The target was a cyclic nucleotide-binding domain-containing protein from Pedobacter, or possibly one domain of it. The site was a stretch of strand and its neighboring loops, where nonpolar side chains lay among polar and charged ones.

The target sequence: MILNEYIAGILNTTETLPFPTVTLEYAKKSVITSIGQMERNIYFLQEGIIEIGMETAAGNKIIDFCFSNDLVSSYTSVLSQEVSDVYLYCLTDCIVEVVPYIQLKEAYKTSLLSNQFGRMATESLYMKRVRKEKDTLTKNAEQRYLELIKYRPEVIKEIPVHRIARYLGIHPESLSRLRKSIS

The starting design, a 65-residue minibinder: DFARLIERAKTPEEILEVFEAYMKDNPGDPELALVLDTVESHLDEGRLDQARRVLKNFVRRKESQ

This is the structural model for those sequences.
Amino acid sequence: MILNEYIAGILNTTETLPFPTVTLEYAKKSVITSIGQMERNIYFLQEGIIEIGMETAAGNKIIDFCFSNDLVSSYTSVLSQEVSDVYLYCLTDCIVEVVPYIQLKEAYKTSLLSNQFGRMATESLYMKRVRKEKDTLTKNAEQRYLELIKYRPEVIKEIPVHRIARYLGIHPESLSRLRKSIS
Amino acid sequence: DFARLIERAKTPEEILEVFEAYMKDNPGDPELALVLDTVESHLDEGRLDQARRVLKNFVRRKESQ
């Protein structure tokens, strides 16, 4: 869906953001934001799958997968005004709405809708981050894989096994054994 | 037509020249500043083919509406 329809659904309103956005198409394997790039935008994913990840000495680590109707950004880069330490990468063809953060921030001064949207988006992100932190501290990779099956079946269906393994922080061979033991 | 010109552009300068011509033909479109900022970001990161494709598809979409 488009961003204004998303906002209308979650905030129960017919109002729209008081600044322009733009819809852009990215081909599979496109990079929306590179590590080392300044991030200036929030992206609303209308269609496709985006991987958020980072580089480490041991290789790429995957932070999350984003699907249709998700908000996506290197938001720490936006807020800190420092270069991004994560990449945003298109696993499929993607259609995104570009939300310029400077316009959204300016709209906070005069727009209740913009404040409600920004607050809802940030609170949702905070809850996601806290849950992931707690899971990392309290659950092993098998438990976290079983939770993907239960709560995020789209990851299991759409994401290649080797990327799921990176997301869980295990070797693909270990994930392959785990998948066989559950089927 | 602009979509074809963008597809054939081979340098960052050529891509920006074609888009500047497009902007002259479409004054007052508020989306153009956002597209330009996005395209310039991709060019600055050395993603020439991606910048070209993003811009081409944007112009094609606008012209089909």

The binder met this site mainly with its third and fourth helices, which lay over target Val22, Leu24 and Tyr26. Nothing was measured in a lab; every structure and every outcome was computed. Each variant carried one replacement and was compared with the working design, meaning the best so far.

With lysine in place of binder Asn57, the complex showed greatly impaired predicted binding. The asparagine, on helix 4, had rested against target Glu25, whereas the variant could not be placed on the target with confidence. A positive charge beside a glutamate looked reasonable on paper, and the contacts did not explain the loss.

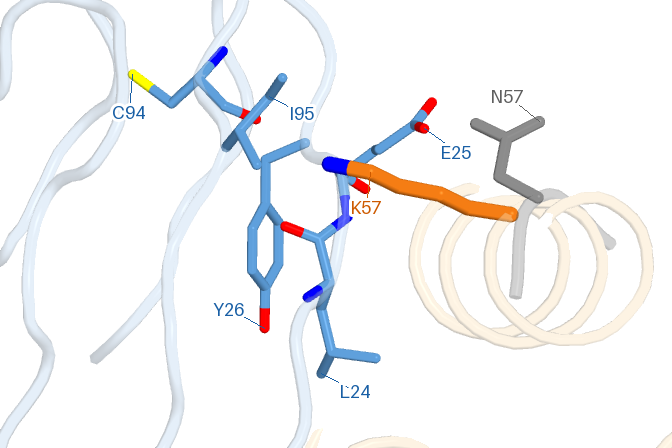
Lysine in place of Asn57, overlaid on the earlier pose near target Leu24, Glu25 and Tyr26, with the old side chain gray, the new one orange and target residues blue. In every panel, a dashed line is a polar contact in that particular model; only those that persist from model to model count as bonds in the text.

Isoleucine in place of Arg60 left the design a much weaker binder in the prediction. This helix 4 arginine had made no consistent contact with the target, yet the variant had no reliable bound arrangement. Any role it played was probably indirect, perhaps through its charge or its support of the helix.

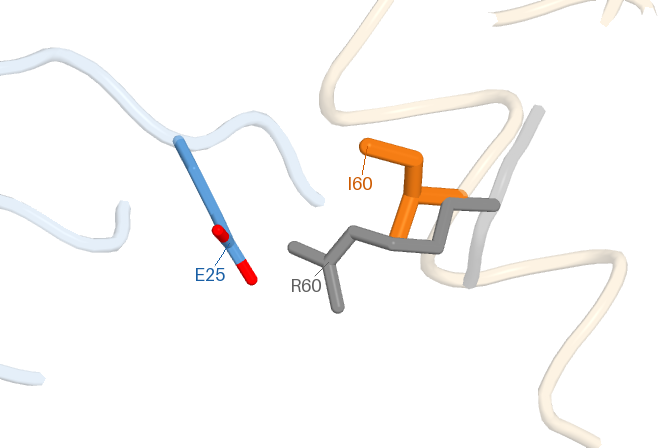
Isoleucine in place of Arg60, with target Glu25.

Proline in place of Glu45 rendered the binder far less potent in the model. The glutamate had leaned on target Gln37 from the end of helix 3, and with proline the docking became uncertain. Proline lacks a backbone amide hydrogen and restricts the chain, so it may have distorted the helix and the following loop.

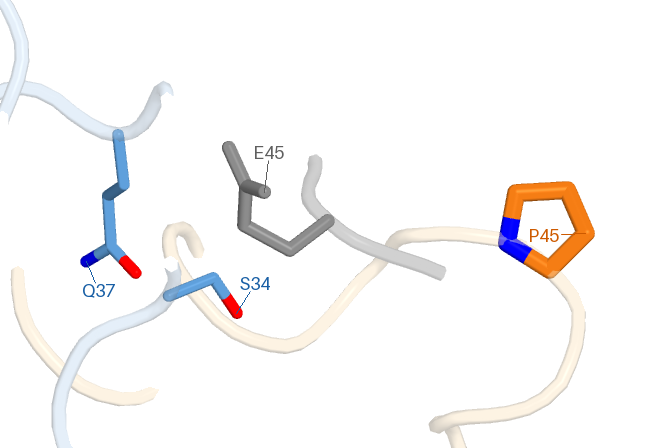
Proline in place of Glu45, overlaid on the earlier pose near target Ser34 and Gln37.

Judged against the working design, still the starting sequence, the variant with aspartate in place of Asn57 had a far looser predicted hold. The neutral amide beside target Glu25 became an acid, and no dependable pose emerged. Repulsion was possible, but lysine had also fared badly, so the sign of the charge could not explain both results.

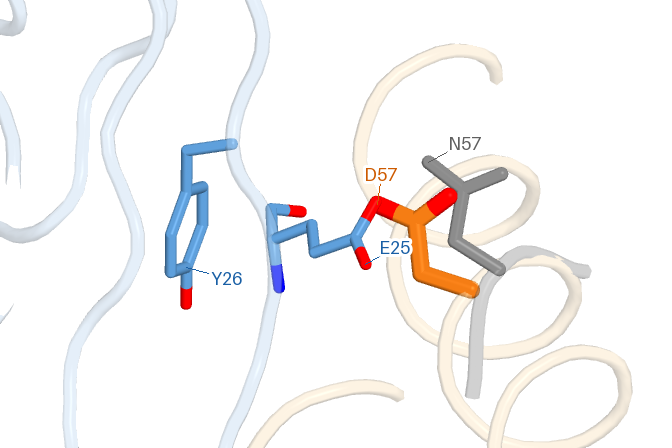
Aspartate in place of Asn57, overlaid on the earlier pose near target Glu25 and Tyr26.

When isoleucine was tried in place of Leu34, modelled binding rose sharply. From helix 3, leucine had touched target Thr21, Val22 and Pro100; isoleucine kept these and also reached Pro20 and Val98. Elsewhere, binder Asp37 gained a salt bridge to target Arg40. Isoleucine branches closer to the backbone, a shape that apparently suited this largely nonpolar patch better. This variant became the working design.

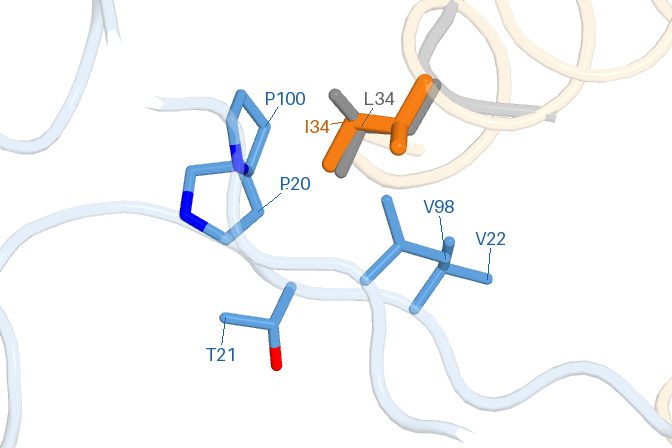
Isoleucine in place of Leu34, with target Pro20, Thr21, Val22, Val98 and Pro100.

For serine in place of the new Ile34, predicted binding was steeply down. The packing against the target's prolines and valines gave way to an uncertain pose. Serine, being small and polar, probably left that patch uncovered, so isoleucine stayed.

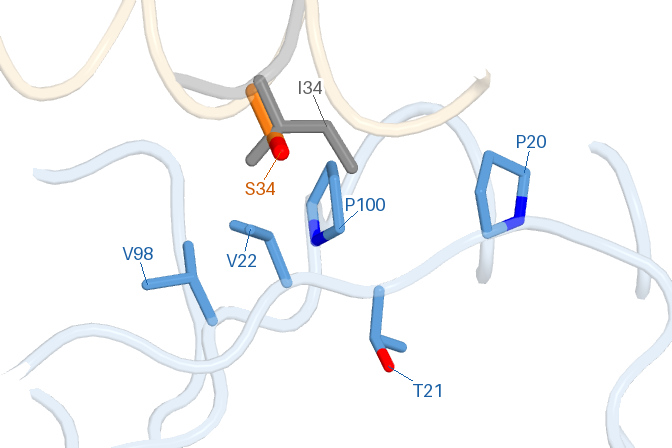
Serine in place of Ile34, overlaid on the earlier pose near target Pro20, Val22, Val98 and Pro100.

With alanine in place of Val54, the complex showed severely impaired binding in the computation. Valine had packed from helix 4 against target Leu24 and Tyr26, while alanine only grazed Leu24 and Glu25. Trimming the side chain likely left a gap in the middle of the interface, and added packing between binder Gln50 and target Val31 did not compensate.

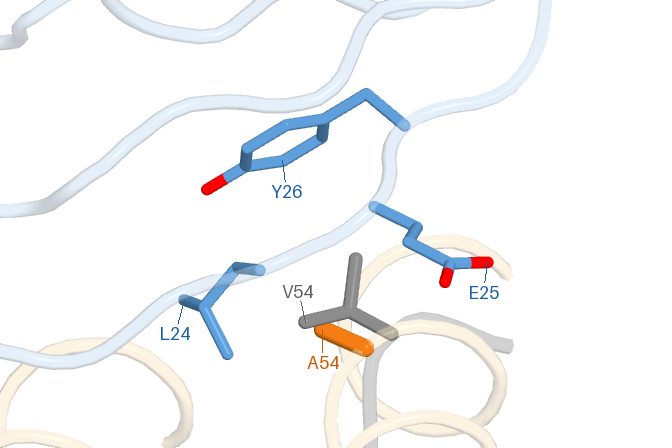
Alanine in place of Val54, with target Leu24, Glu25 and Tyr26.

Tyrosine in place of Arg53 left the design a stronger predicted binder. On helix 4, the arginine had touched only target Ala27, whereas tyrosine lay against Glu25, Tyr26 and Ala27. A broad, rigid ring plausibly covered this stretch better than a flexible charged chain. The tyrosine joined Ile34 in the working design.

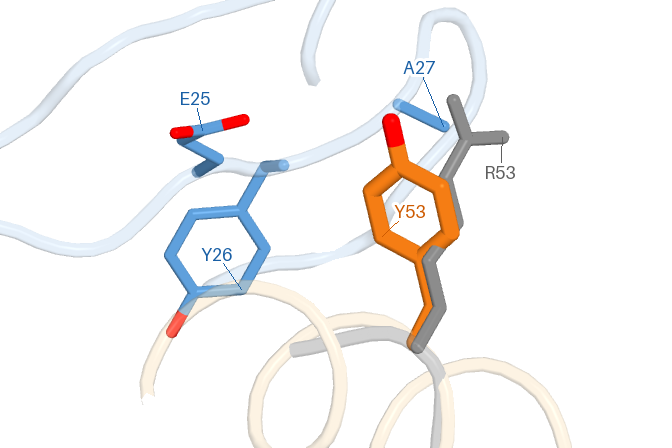
Tyrosine in place of Arg53, with target Glu25, Tyr26 and Ala27.

Threonine in place of Gln50 rendered the binder more potent in the prediction. Glutamine, early in helix 4, had packed against target Tyr26, Ser30 and Val31 and hydrogen-bonded to the Val31 backbone. Threonine kept only the Tyr26 contact, but hydrogen bonds appeared from binder Ser41 to target Gln37 and from binder Arg47 to the backbone of target Ile32. The shorter side chain may have let its neighbors settle against the target's loop, and it was carried forward.

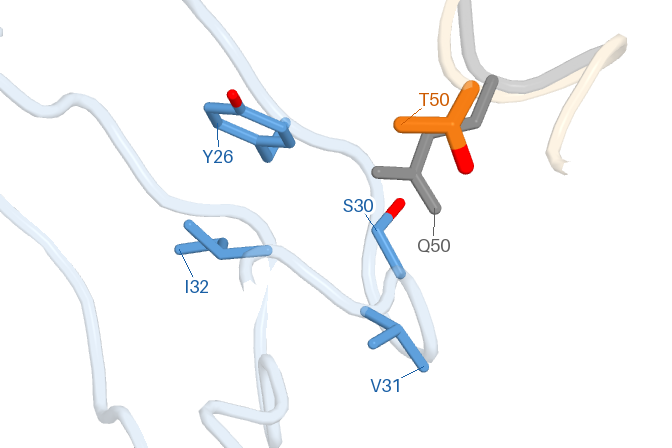
Threonine in place of Gln50, with target Tyr26, Ser30, Val31 and Ile32.

Against this updated working design, the variant with glutamate in place of Ile34 had a much looser modelled hold. Isoleucine had nestled among target Pro20, Thr21, Val22, Val98 and Pro100, but the glutamate variant found no convincing placement. Burying a carboxylate without a partner is costly, and together with the serine result this suggested a need for nonpolar bulk.

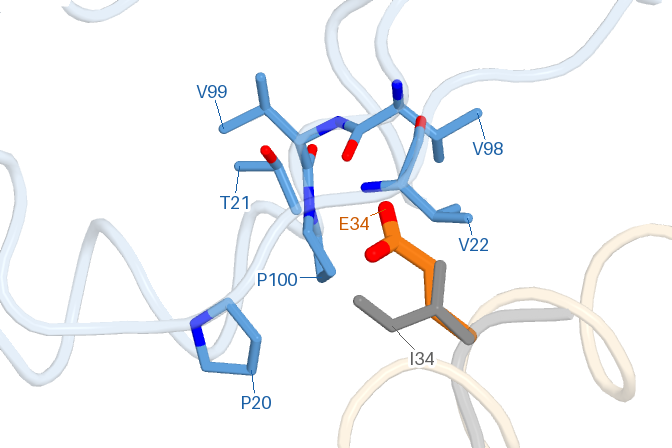
Glutamate in place of Ile34, overlaid on the earlier pose near target Pro20, Val22, Val98 and Pro100.

When histidine was tried in place of Phe58, computed binding dropped. The phenylalanine on helix 4 had covered target Val22 and Leu24, which histidine merely brushed. Binder Ile34 also lost touch with target Pro20, and binder Arg61 with target Thr23. The smaller, more polar ring seemed a poorer match for these aliphatic side chains, and phenylalanine was retained.

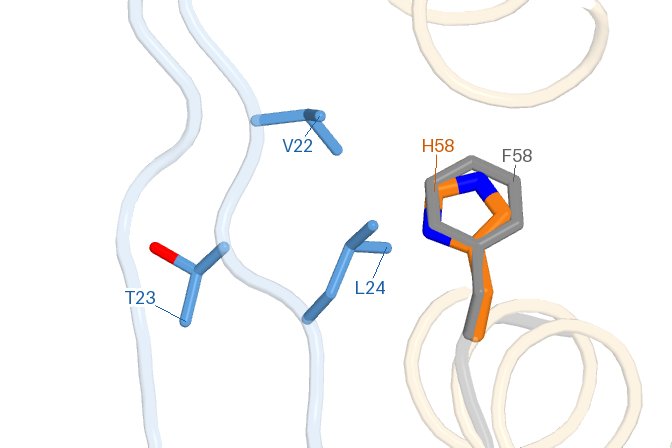
Histidine in place of Phe58, with target Val22, Thr23 and Leu24.

For asparagine in place of Glu45, predicted binding was about flat. Both side chains rested on target Gln37, so neither glutamate's charge nor its length appeared essential. This fitted the idea that proline had disturbed the backbone. The working design kept glutamate.

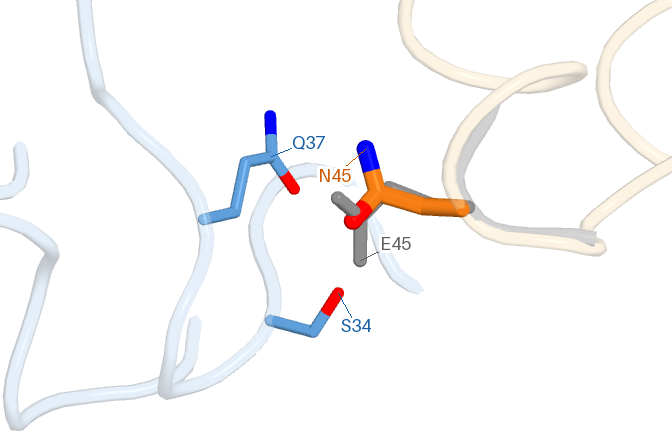
Asparagine in place of Glu45, with target Ser34 and Gln37.

With aspartate in place of Glu31, the complex showed essentially unchanged predicted binding. The shorter acid on helix 3 still touched target Val22, although binder Arg61 lost its contact with target Thr23. Side-chain length seemed to matter little here, and the replacement was not adopted.

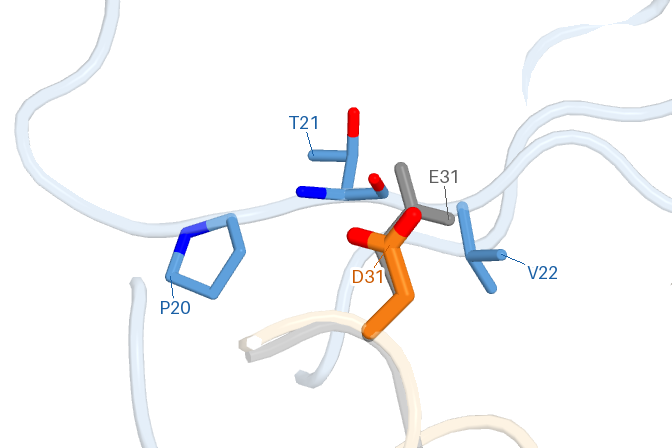
Aspartate in place of Glu31, with target Pro20, Thr21 and Val22.

Arginine in place of Asn57 left the design about as good a binder in the model, so asparagine stayed. Arginine preserved the packing on target Glu25 and added a salt bridge, perhaps worth little because exposed charges are already well served by water. The contacts did not reveal why arginine was tolerated when lysine was not, though the working design had changed between the two.

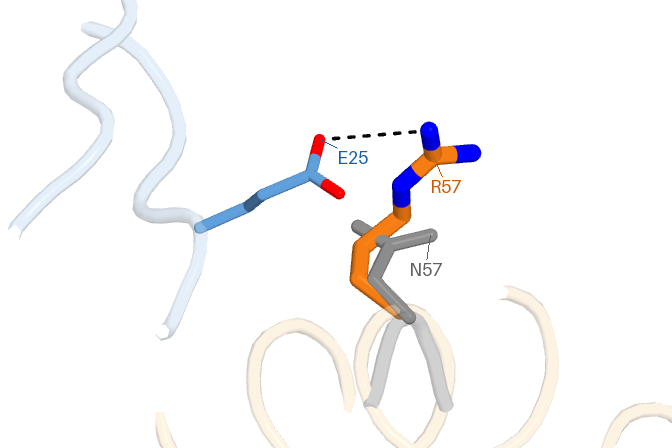
Arginine in place of Asn57, with target Glu25.

Histidine in place of Arg61 rendered the binder neither clearly more nor less potent in the prediction. From late in helix 4, arginine had touched target Thr23 and Glu25 and formed a salt bridge with the latter; histidine made no lasting contact. This again suggested that pairing with Glu25 contributed little. The working design was left as it was.

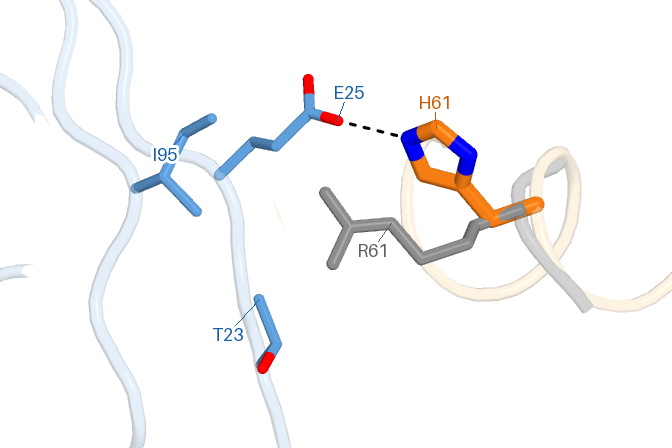
Histidine in place of Arg61, with target Thr23, Glu25 and Ile95.

Compared with the working design, the variant with phenylalanine in place of His42 had a far looser predicted hold. The histidine on helix 3 had hydrogen-bonded to target Tyr26 while packing against Tyr26 and Ile32, and the variant had no trustworthy pose. Phenylalanine offers a ring but cannot make that bond, so lost polarity, extra bulk or both may have been responsible.

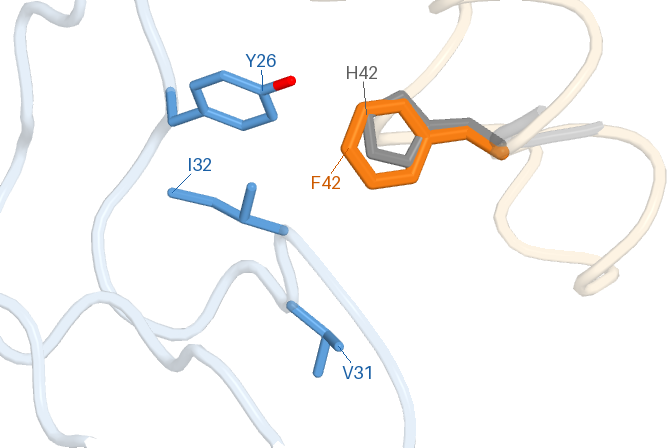
Phenylalanine in place of His42, overlaid on the earlier pose near target Tyr26, Val31 and Ile32.

The best design overall carried isoleucine in place of Leu34, threonine in place of Gln50 and tyrosine in place of Arg53. Its interface was confidently modelled, and its predicted binding was far better than that of the start.

The final sequence: DFARLIERAKTPEEILEVFEAYMKDNPGDPELAIVLDTVESHLDEGRLDTARYVLKNFVRRKESQ

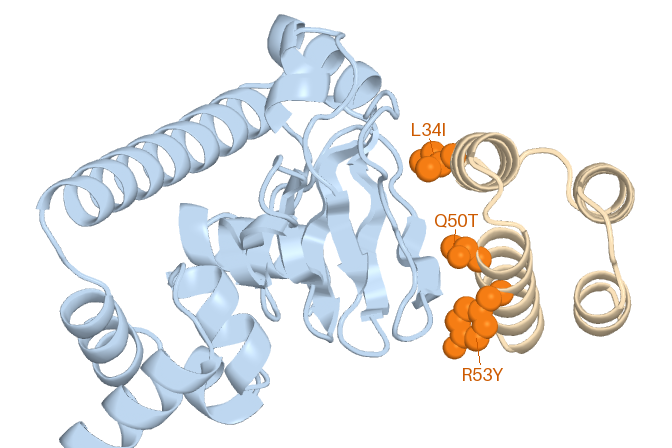
The whole final complex, with the target pale blue, the binder pale orange and the side chains that differ from the start as orange spheres.

The predictions favored, above all, close nonpolar packing along the target's strand. That meant isoleucine at binder position 34 against target Pro20, Val22, Val98 and Pro100, valine at 54 against Leu24 and Tyr26, and phenylalanine at 58 against Val22 and Leu24. Around target Tyr26, they favored a hydrogen-bonding histidine at binder position 42, a tyrosine ring at 53 and a compact threonine at 50. Binder Arg47, Ser41 and Asp37 supplied polar contacts to the target's loops, though none was tested directly.

The modelled interface tolerated aspartate at binder position 31, asparagine at 45, arginine at 57 and histidine at 61, and salt bridges to target Glu25 brought no evident benefit. The predictions argued against smaller or polar side chains at the nonpolar positions 34, 54 and 58, and against phenylalanine at 42, proline at 45, lysine or aspartate at 57, and isoleucine at 60.